The target was a bacterial NADH-quinone oxidoreductase, with this sequence: MEREEVKKRIAEKFGEKVKVAERSPRRIYVYAENDIWVDLADFVFNELDARFDTGAAVDDREGVEVMFFFPFDREHYYLTIKTFAKKPNPELDSISNIIPGAKWIEREIFEMYEVFFRNHPDLRPVLRADTRPKDFYPAKREVKDTHVPPRRRDDGDERADEVEGKPPAGQNP

The starting design was a 67-residue minibinder: MNLMKEIKEKVKEAVKKKDIDALKVIKEEYGDSFQPEVALTFVYDDDFGLSEEEYQEIEDRVEEIFQ

This is the structural model for those sequences.
Amino acid sequence: MEREEVKKRIAEKFGEKVKVAERSPRRIYVYAENDIWVDLADFVFNELDARFDTGAAVDDREGVEVMFFFPFDREHYYLTIKTFAKKPNPELDSISNIIPGAKWIEREIFEMYEVFFRNHPDLRPVLRADTRPKDFYPAKREVKDTHVPPRRRDDGDERADEVEGKPPAGQNP
Amino acid sequence: MNLMKEIKEKVKEAVKKKDIDALKVIKEEYGDSFQPEVALTFVYDDDFGLSEEEYQEIEDRVEEIFQ
């Protein structure tokens, strides 16, 4: 769908509840109120036939800005939808029941920024421990390829950066 | 204060100074936290008073940096 038609249809559908910004021929931004967020995502994905790419969030003192990216590959442009979830207790309706590909990124945003996604089909931490028993997480990382001969102890696990020398994720604030 | 807010301010400064090659330094500093669509979102969140051609050059440079 051509960029101008997408812009027109979004403005007609949602009116004052959105602000459409066109900063370049290849980028459209749609700023939306929270109460129409799912309807906007549904319209973009199902009516405008956009592909879902991924999303991001930016933490701010007053809230969390949440954004999702929708490329129109043939027409060579991106549509980005954005909204702002106010603190304290930022919440947003999940788009994951409309767009299954959003399940993972919504879980990441929930874990990292504490945005609660209402009606999410599986809202739980991605990177942190869950409450499952250890036997549901057997040490399947496994299984010892230690049968690899001739393995020398000297060249193996002695490197500090192999163990923890590069814990990039450990710098999370 | 947070990683993404730091990235946002650095991107805005680079655009204000018209030093778009500084985005490459930002990518090297922040790694996977600095994605192309996130970078462009920060370019377009403010009004820098740039022409359509200037914004196009920024987009082209971003795509080159992240290829």
């Amino acid at each position: 769908m051509e960029r101008e038609e997408v812009k027109k249809r979004i403005a007609e559908k949602f009116g004052e509840k959105v602000k459409v910004a066109e900063r370049s021929p290849r980028r459209i931004y749609v700023y939306a109120e929270n109460d129409i967020w799912v309807d906007l995502a549904d319209f973009v994905f199902n009516e405008l036939d956009a592909r879902f790419d991924t999303g991001a969030a930016v933490d701010d003192r007053e809230g969390v800005e949440v954004m999702f990216f929708f490329p129109f590959d043939r027409e060579h442009y991106y549509l980005t939808i954005k909204t702002f979830a106010k603190k304290p207790n930022p919440e947003l309706d999940s788009i994951s029941n409309i767009i299954p590909g959003a399940k993972w990124i919504e879980r990441e945003i929930f874990e990292m920024y504490e945005v609660f996604f209402r009606n999410h089909p599986d809202l739980r931490p991605v990177l942190r421990a869950d409450t499952r028993p250890k036997d549901f997480y057997p040490a399947k990382r496994e299984v010892k390829d230690t049968h690899v001969p001739p393995r020398r102890r000297d060249d193996g696990d002695e490197r500090a950066d192999e163990v923890e020398g590069k814990p990039p994720a450990g710098q999370n604030p | 204060m947070n990683l993404m807010k730091e990235i946002k301010e650095k991107v805005k400064e680079a655009v204000k100074k018209k030093d778009i090659d500084a985005l490459k330094v930002i990518k090297e500093e922040y790694g996977d936290s600095f994605q192309p669509e996130v970078a462009l979102t920060f370019v377009y969140d403010d009004d820098f008073g740039l022409s359509e051609e200037e914004y196009q050059e920024i987009e082209d440079r971003v795509e080159e940096i992240f290829q």

The site lay mainly on the target's β-strands and adjoining loops. It combined basic residues (Arg23, Arg26, Arg27, Lys82), aromatic and nonpolar ones (Tyr29, Val58, Met67, Phe69, Tyr78) and acidic ones (Asp59, Asp60, Glu65), with Met112 and Tyr113 contributed by a helix.

Every structure and binding outcome here was computed rather than measured. Each design was made from, and compared with, the current lead. At first this was the starting design, which could not be placed reliably on the target.

## Design 1: position 37

In binder helix 3, p.Glu37Trp was predicted to render the binder less potent. Neither version had a dependable pose, so contacts could not explain the decline, and Glu37 stayed.

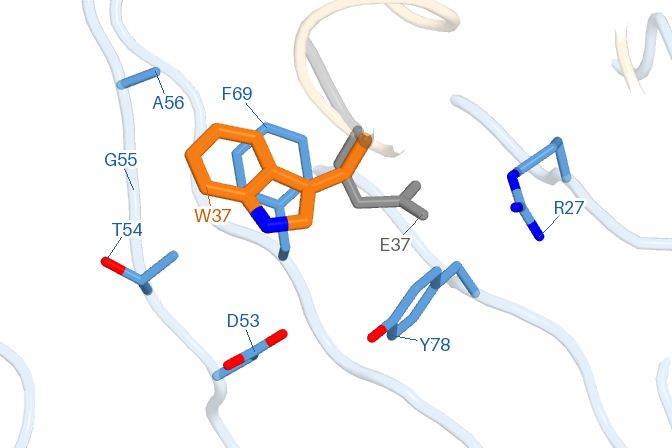
Binder p.Glu37Trp, with the old side chain gray, the new one orange, and target residues including Arg27, Phe69 and Tyr78 blue. These views use one predicted model apiece and draw its polar contacts as dashes; the text follows the consensus of the predictions, so the two can differ.

## Design 2: position 44

The p.Tyr44Phe mutant, also in helix 3, looked like an improvement in predicted binding and became the current lead. A credible pose emerged, with Phe44 resting against target Arg23, Arg27 and Tyr29. Removing the hydroxyl probably let the ring settle among these side chains without burying a polar group.

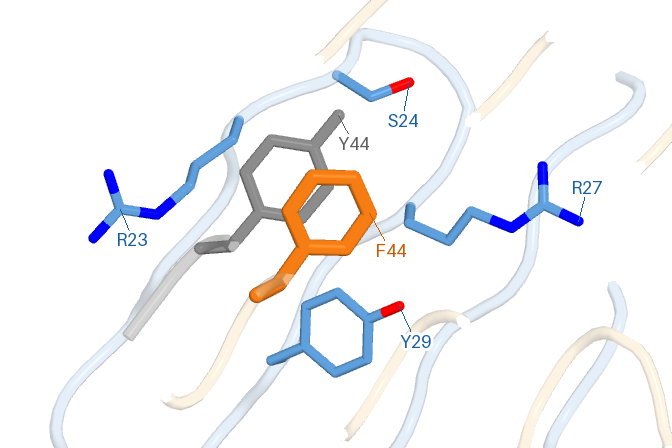
Binder p.Tyr44Phe with target Arg23, Ser24, Arg27 and Tyr29.

## Design 3: position 59

The helix 4 substitution p.Glu59Phe greatly impaired predicted binding and was discarded. Glu59 had formed salt bridges with target Arg26 and Arg27 and a hydrogen bond with Ser24. A phenyl ring can supply neither interaction, which may explain why the mutant had no reliable pose.

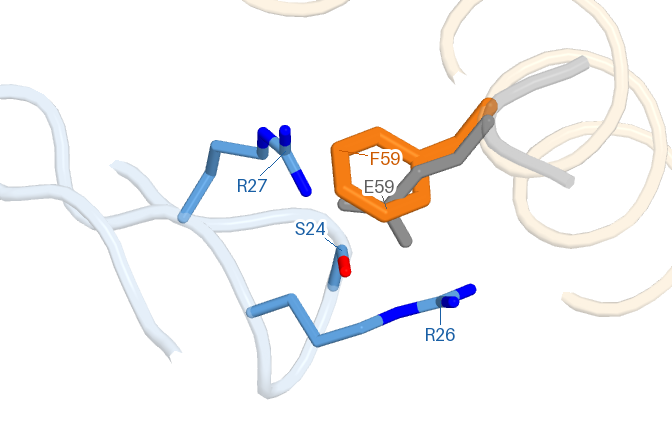
Binder p.Glu59Phe, overlaid on the earlier pose, with target Ser24, Arg26 and Arg27.

## Design 4: position 41

Computed against the current lead, p.Thr41Ile in helix 3 was strongly negative for binding. Thr41 had packed against target Met67 and hydrogen-bonded to Lys82, whereas the mutant could not be placed with confidence. The missing hydroxyl or the added bulk may have been responsible. Thr41 stayed.

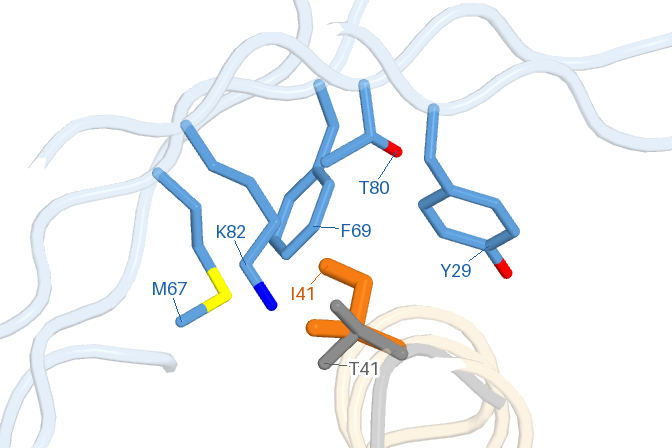
Binder p.Thr41Ile, overlaid on the earlier pose, with target Tyr29, Met67 and Lys82.

## Design 5: position 37

The substitution p.Glu37Tyr was predicted to make the binder far less potent and was dropped. Glu37 had paired with target Arg27 while lying against Phe69 and Tyr78. With tyrosine, no dependable pose remained. Despite its aromatic neighbours, this position appeared to need a negative charge more than another ring.

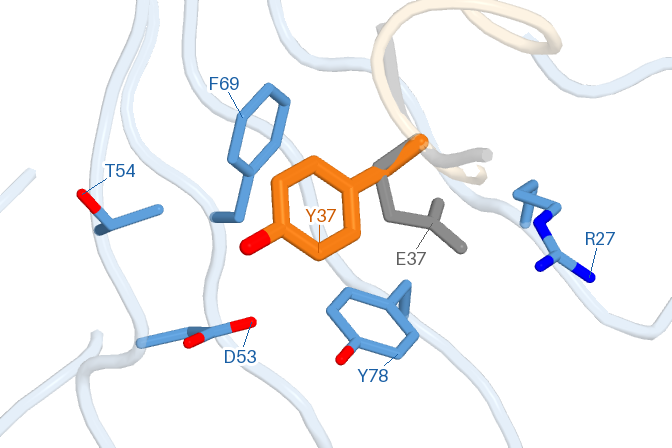
Binder p.Glu37Tyr, overlaid on the earlier pose, with target Arg27, Phe69 and Tyr78.

## Design 6: position 55

The p.Tyr55Gln mutant in helix 4 looked like a wash for predicted binding and was not adopted. Tyr55 had leaned on target Arg23, but glutamine found no lasting partner. The pose shifted, costing binder residues 37, 38 and 41 some packing. New hydrogen bonds to target Tyr29 and the Asp59 backbone, with packing against Met112, may have compensated.

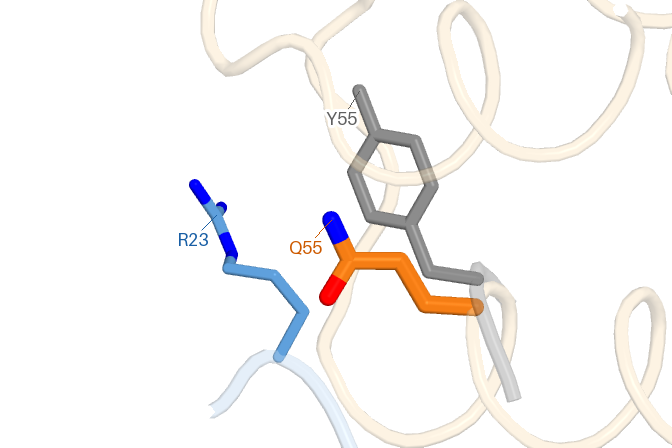
Binder p.Tyr55Gln with target Arg23, the old binder overlaid on the new pose.

## Design 7: positions 5 and 60

Together, p.Lys5Glu in helix 1 and p.Asp60Gln in helix 4 left predicted binding about the same, and neither was kept. As the pose shifted, binder residue 5 traded a salt bridge with target Asp60 for one with Arg61, while remaining near the now like-charged aspartate. Binder residue 60 lost its bridge to target Arg26 and merely grazed it. The two effects could not be separated.

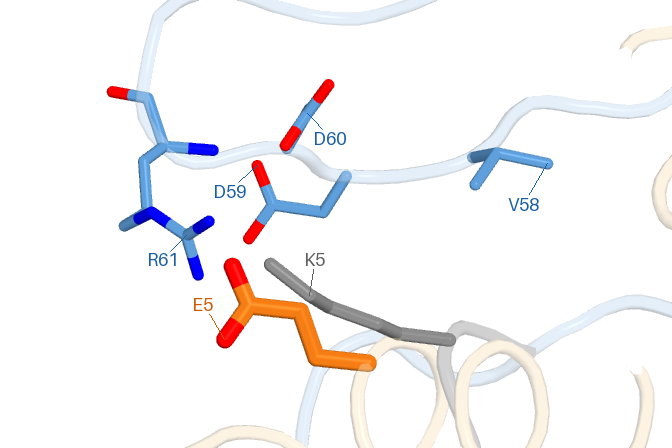
Binder p.Lys5Glu with target Asp59, Asp60 and Arg61.

## Design 8: position 1

For p.Met1Ile, at the binder's amino terminus, the computed outcome was flat. The pose moved and binder Glu59 gained packing against target Arg27, but neither hydrophobic residue at position 1 held a steady contact. The current lead was unchanged.

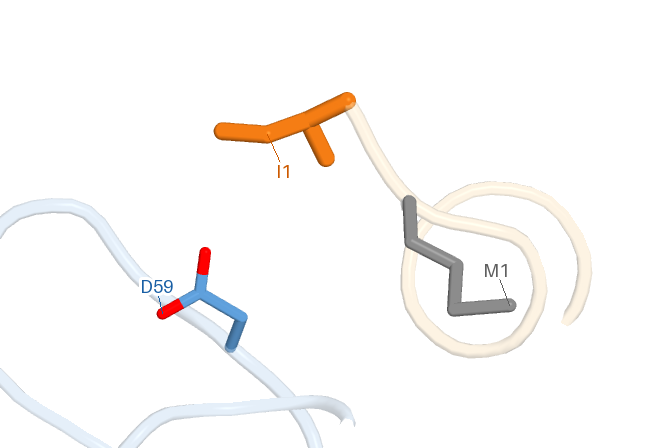
Binder p.Met1Ile with target Asp59, the old binder overlaid on the new pose.

## Design 9: positions 1 and 46

The loop substitutions p.Met1Asn and p.Asp46Thr were predicted to render the binder more potent, and both were carried forward. Unlike methionine, Asn1 brushed target Asp59, Met112 and Tyr113, while Thr46 gave up aspartate's faint contact with target Arg23. Binder Thr41 and Glu59 gained packing against target Lys82 and Arg27, respectively. This comparison alone could credit neither substitution.

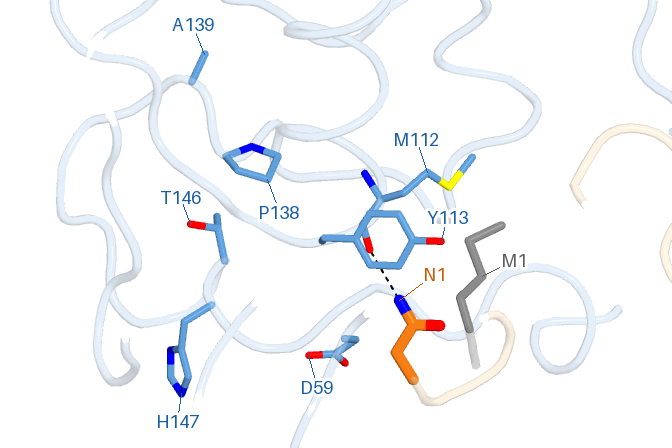
Binder p.Met1Asn with target Asp59, Met112 and Tyr113.

## Design 10: position 45

The p.Asp45Leu mutant looked like a large step backward in predicted binding and was discarded. Asp45, at the end of helix 3, had formed a salt bridge with target Lys82. Leucine left no trustworthy pose, plausibly because it deprived that lysine of a countercharge.

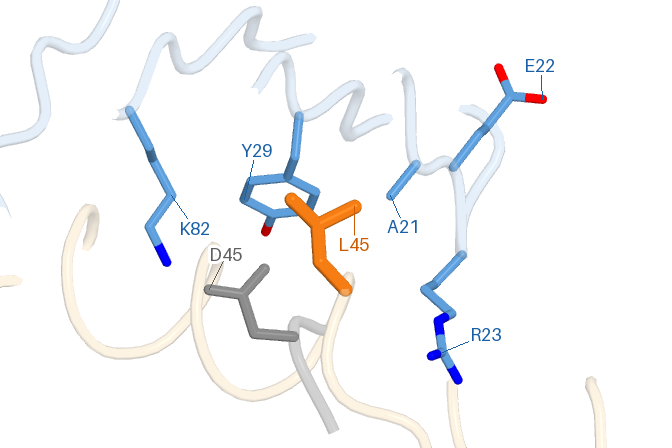
Binder p.Asp45Leu, overlaid on the earlier pose, with target Arg23, Tyr29 and Lys82.

## Design 11: position 40

In helix 3, p.Leu40Phe improved predicted binding and entered the current lead. Phe40 preserved leucine's packing against target Arg27 and added a backbone hydrogen bond to Tyr29. Elsewhere, binder Tyr55 gained packing against target Arg23, while binder Thr41 lost its packing against Lys82. The broad ring may have seated the helix better against Arg27.

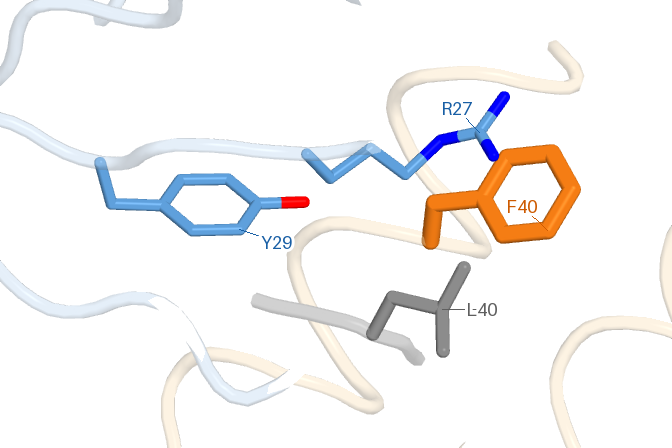
Binder p.Leu40Phe with target Arg27 and Tyr29.

## Design 12: position 36

Computed against the current lead, p.Pro36Gln was negative for binding, so proline stayed. Pro36 had made no persistent contact, and glutamine only skimmed target Arg27. The pose shifted, and binder Asp45 lost packing against target Tyr31. Proline's rigidity may have helped indirectly by shaping helix 3.

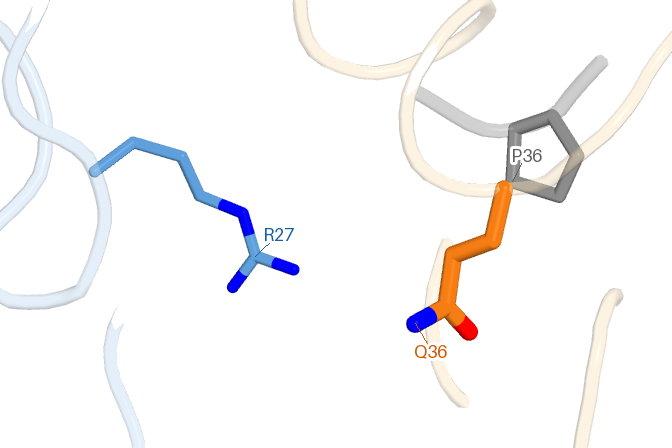
Binder p.Pro36Gln with target Arg27.

## Design 13: position 3

The helix 1 substitution p.Leu3Glu was predicted to make the binder more potent and was retained. Leu3 had grazed target Asp145, whereas Glu3 had no stable partner. Binder Thr41 regained packing against target Lys82, and binder Asp45 lost packing against Tyr31. These contacts did not clearly explain the gain, although glutamate may better suit an exposed position.

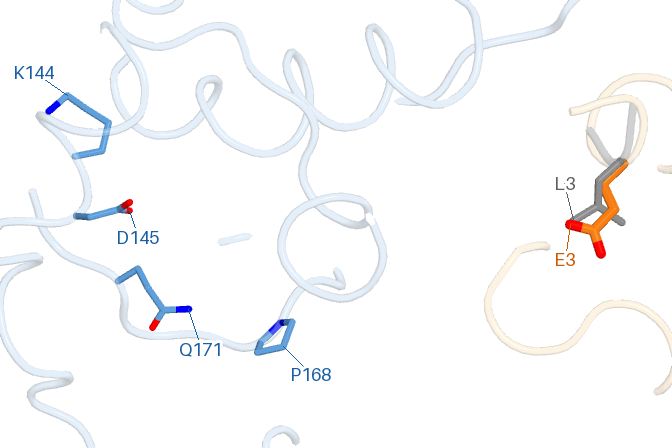
Binder p.Leu3Glu with target Lys144 and Asp145.

## Design 14: position 1

The reversion p.Asn1Met looked like a step backward in predicted binding and was rejected. Asn1 by then packed against target Tyr113. Methionine made no lasting contact, and the packing of binder Thr41 against target Lys82 also disappeared. Tested alone, asparagine thus seemed to contribute, perhaps because a short polar side chain fitted better there.

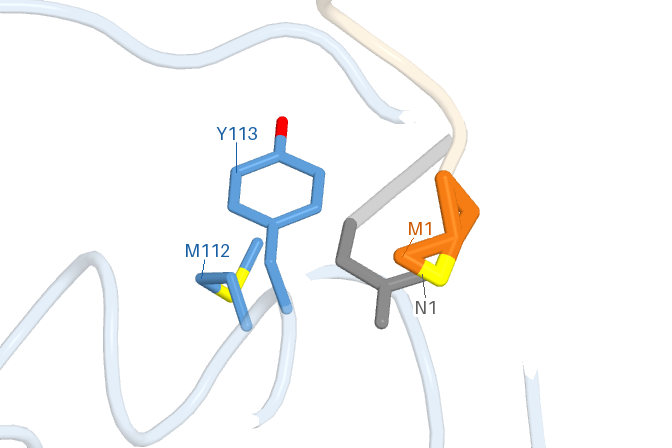
Binder p.Asn1Met with target Met112 and Tyr113, the old binder overlaid on the new pose.

## Design 15: position 44

The reversion p.Phe44Tyr severely impaired predicted binding, and Phe44 stayed. Both residues contacted target Arg23, Ser24, Arg27 and Tyr29 in the same way. However, binder Thr41 lost its backbone hydrogen bond to target Tyr29, and binder Gln56 lost its packing against Pro25. Accommodating the hydroxyl apparently disturbed other parts of the interface.

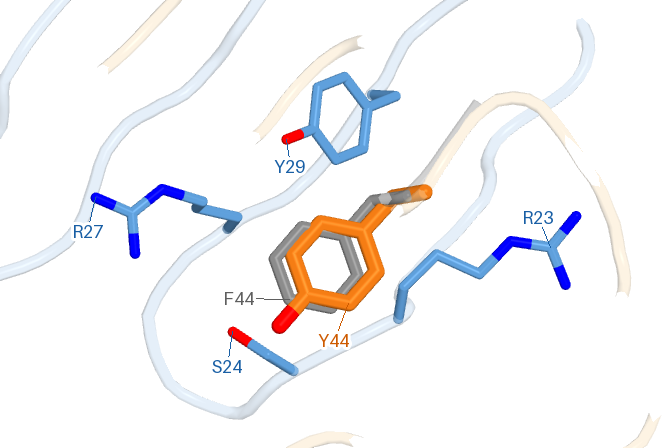
Binder p.Phe44Tyr with target Arg23, Ser24, Arg27 and Tyr29.

## Design 16: position 40

For p.Phe40Val, the computed outcome was strongly negative, and Phe40 was kept. Valine still touched target Arg27, but the backbone hydrogen bonds from binder residues 40 and 41 to Tyr29 vanished. So did binder Glu63's salt bridge with target Arg27 and Thr41's packing against Lys82. Small, β-branched valine probably supported this helix and its placement poorly.

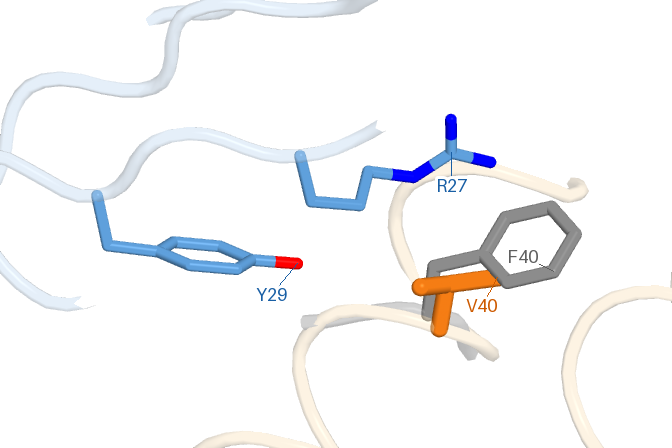
Binder p.Phe40Val with target Arg27 and Tyr29.

## Design 17: positions 1 and 37

Combined, p.Asn1Thr and p.Glu37Lys were predicted to render the binder far less potent, and both were dropped. Thr1 lay against target Met112 instead of Tyr113. Lys37 bridged to target Asp53 and still touched Phe69, but lost Arg27 and Tyr78, while binder Val38 and Thr41 lost packing. Charge reversal beside Arg27 was a plausible cause, though it was not isolated.

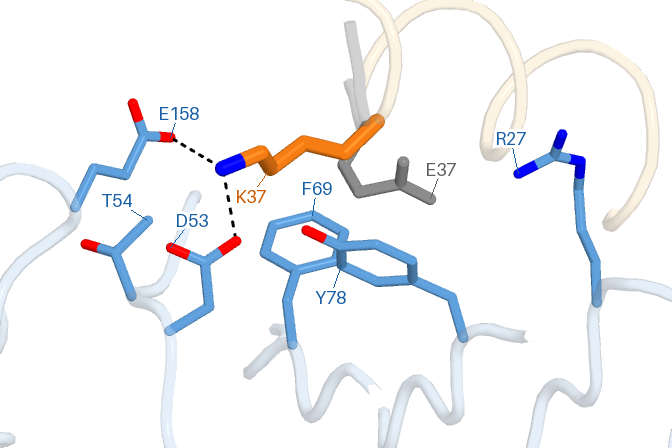
Binder p.Glu37Lys with target Arg27, Asp53, Phe69 and Tyr78.

## Design 18: position 60

The p.Asp60Glu mutant looked about equal to the current lead in predicted binding and was not adopted. Binder Asp60 had bridged to target Arg26, whereas glutamate held no steady contact. That bridge seemed dispensable, perhaps because binder Glu59 and Glu63 engaged the same arginine.

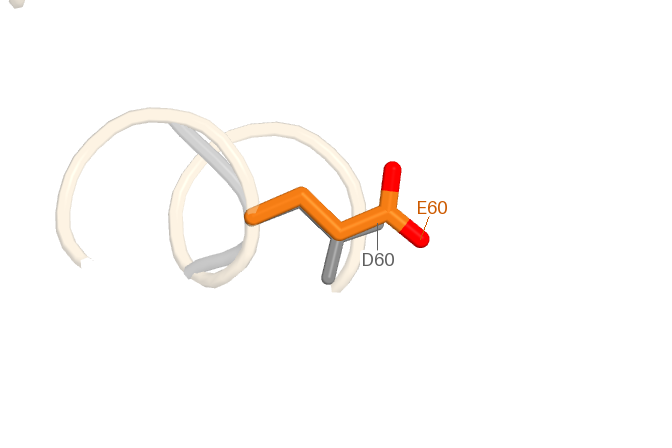
Binder p.Asp60Glu, the old binder overlaid on the new pose, with no target residue near enough to draw.

## What the predictions favored

The best overall was design 13, carrying p.Met1Asn, p.Leu3Glu, p.Leu40Phe, p.Tyr44Phe and p.Asp46Thr. It had a confidently modelled interface and was predicted to bind far better than the starting design.

Its sequence was: NNEMKEIKEKVKEAVKKKDIDALKVIKEEYGDSFQPEVAFTFVFDTDFGLSEEEYQEIEDRVEEIFQ

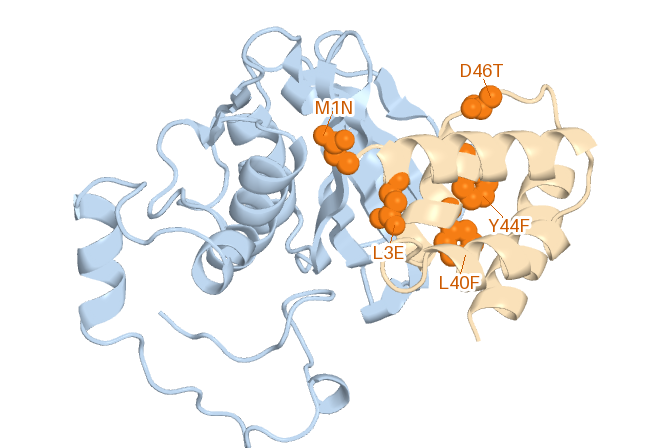
The final complex, with the target pale blue, the binder pale orange, and side chains that differ from the start as orange spheres.

The predictions favored an interface centred on binder helix 3, with phenylalanines at positions 40 and 44 against the target's Arg27 and Tyr29 region and a small, polar threonine at 41. Around this core they favored acidic binder residues facing basic target ones: Glu37 with Arg27, Asp45 with Lys82, and Glu59 of helix 4 with Arg26 and Arg27. At the binder's periphery, Asn1, Glu3 and Pro36 were preferred, while positions 55 and 60 tolerated the substitutions tried.

The predictions argued against replacing the acids at 37, 45 or 59 with hydrophobic or aromatic residues. They likewise disfavored shrinking position 40 to valine, placing isoleucine at 41, or adding a hydroxyl to the ring at 44.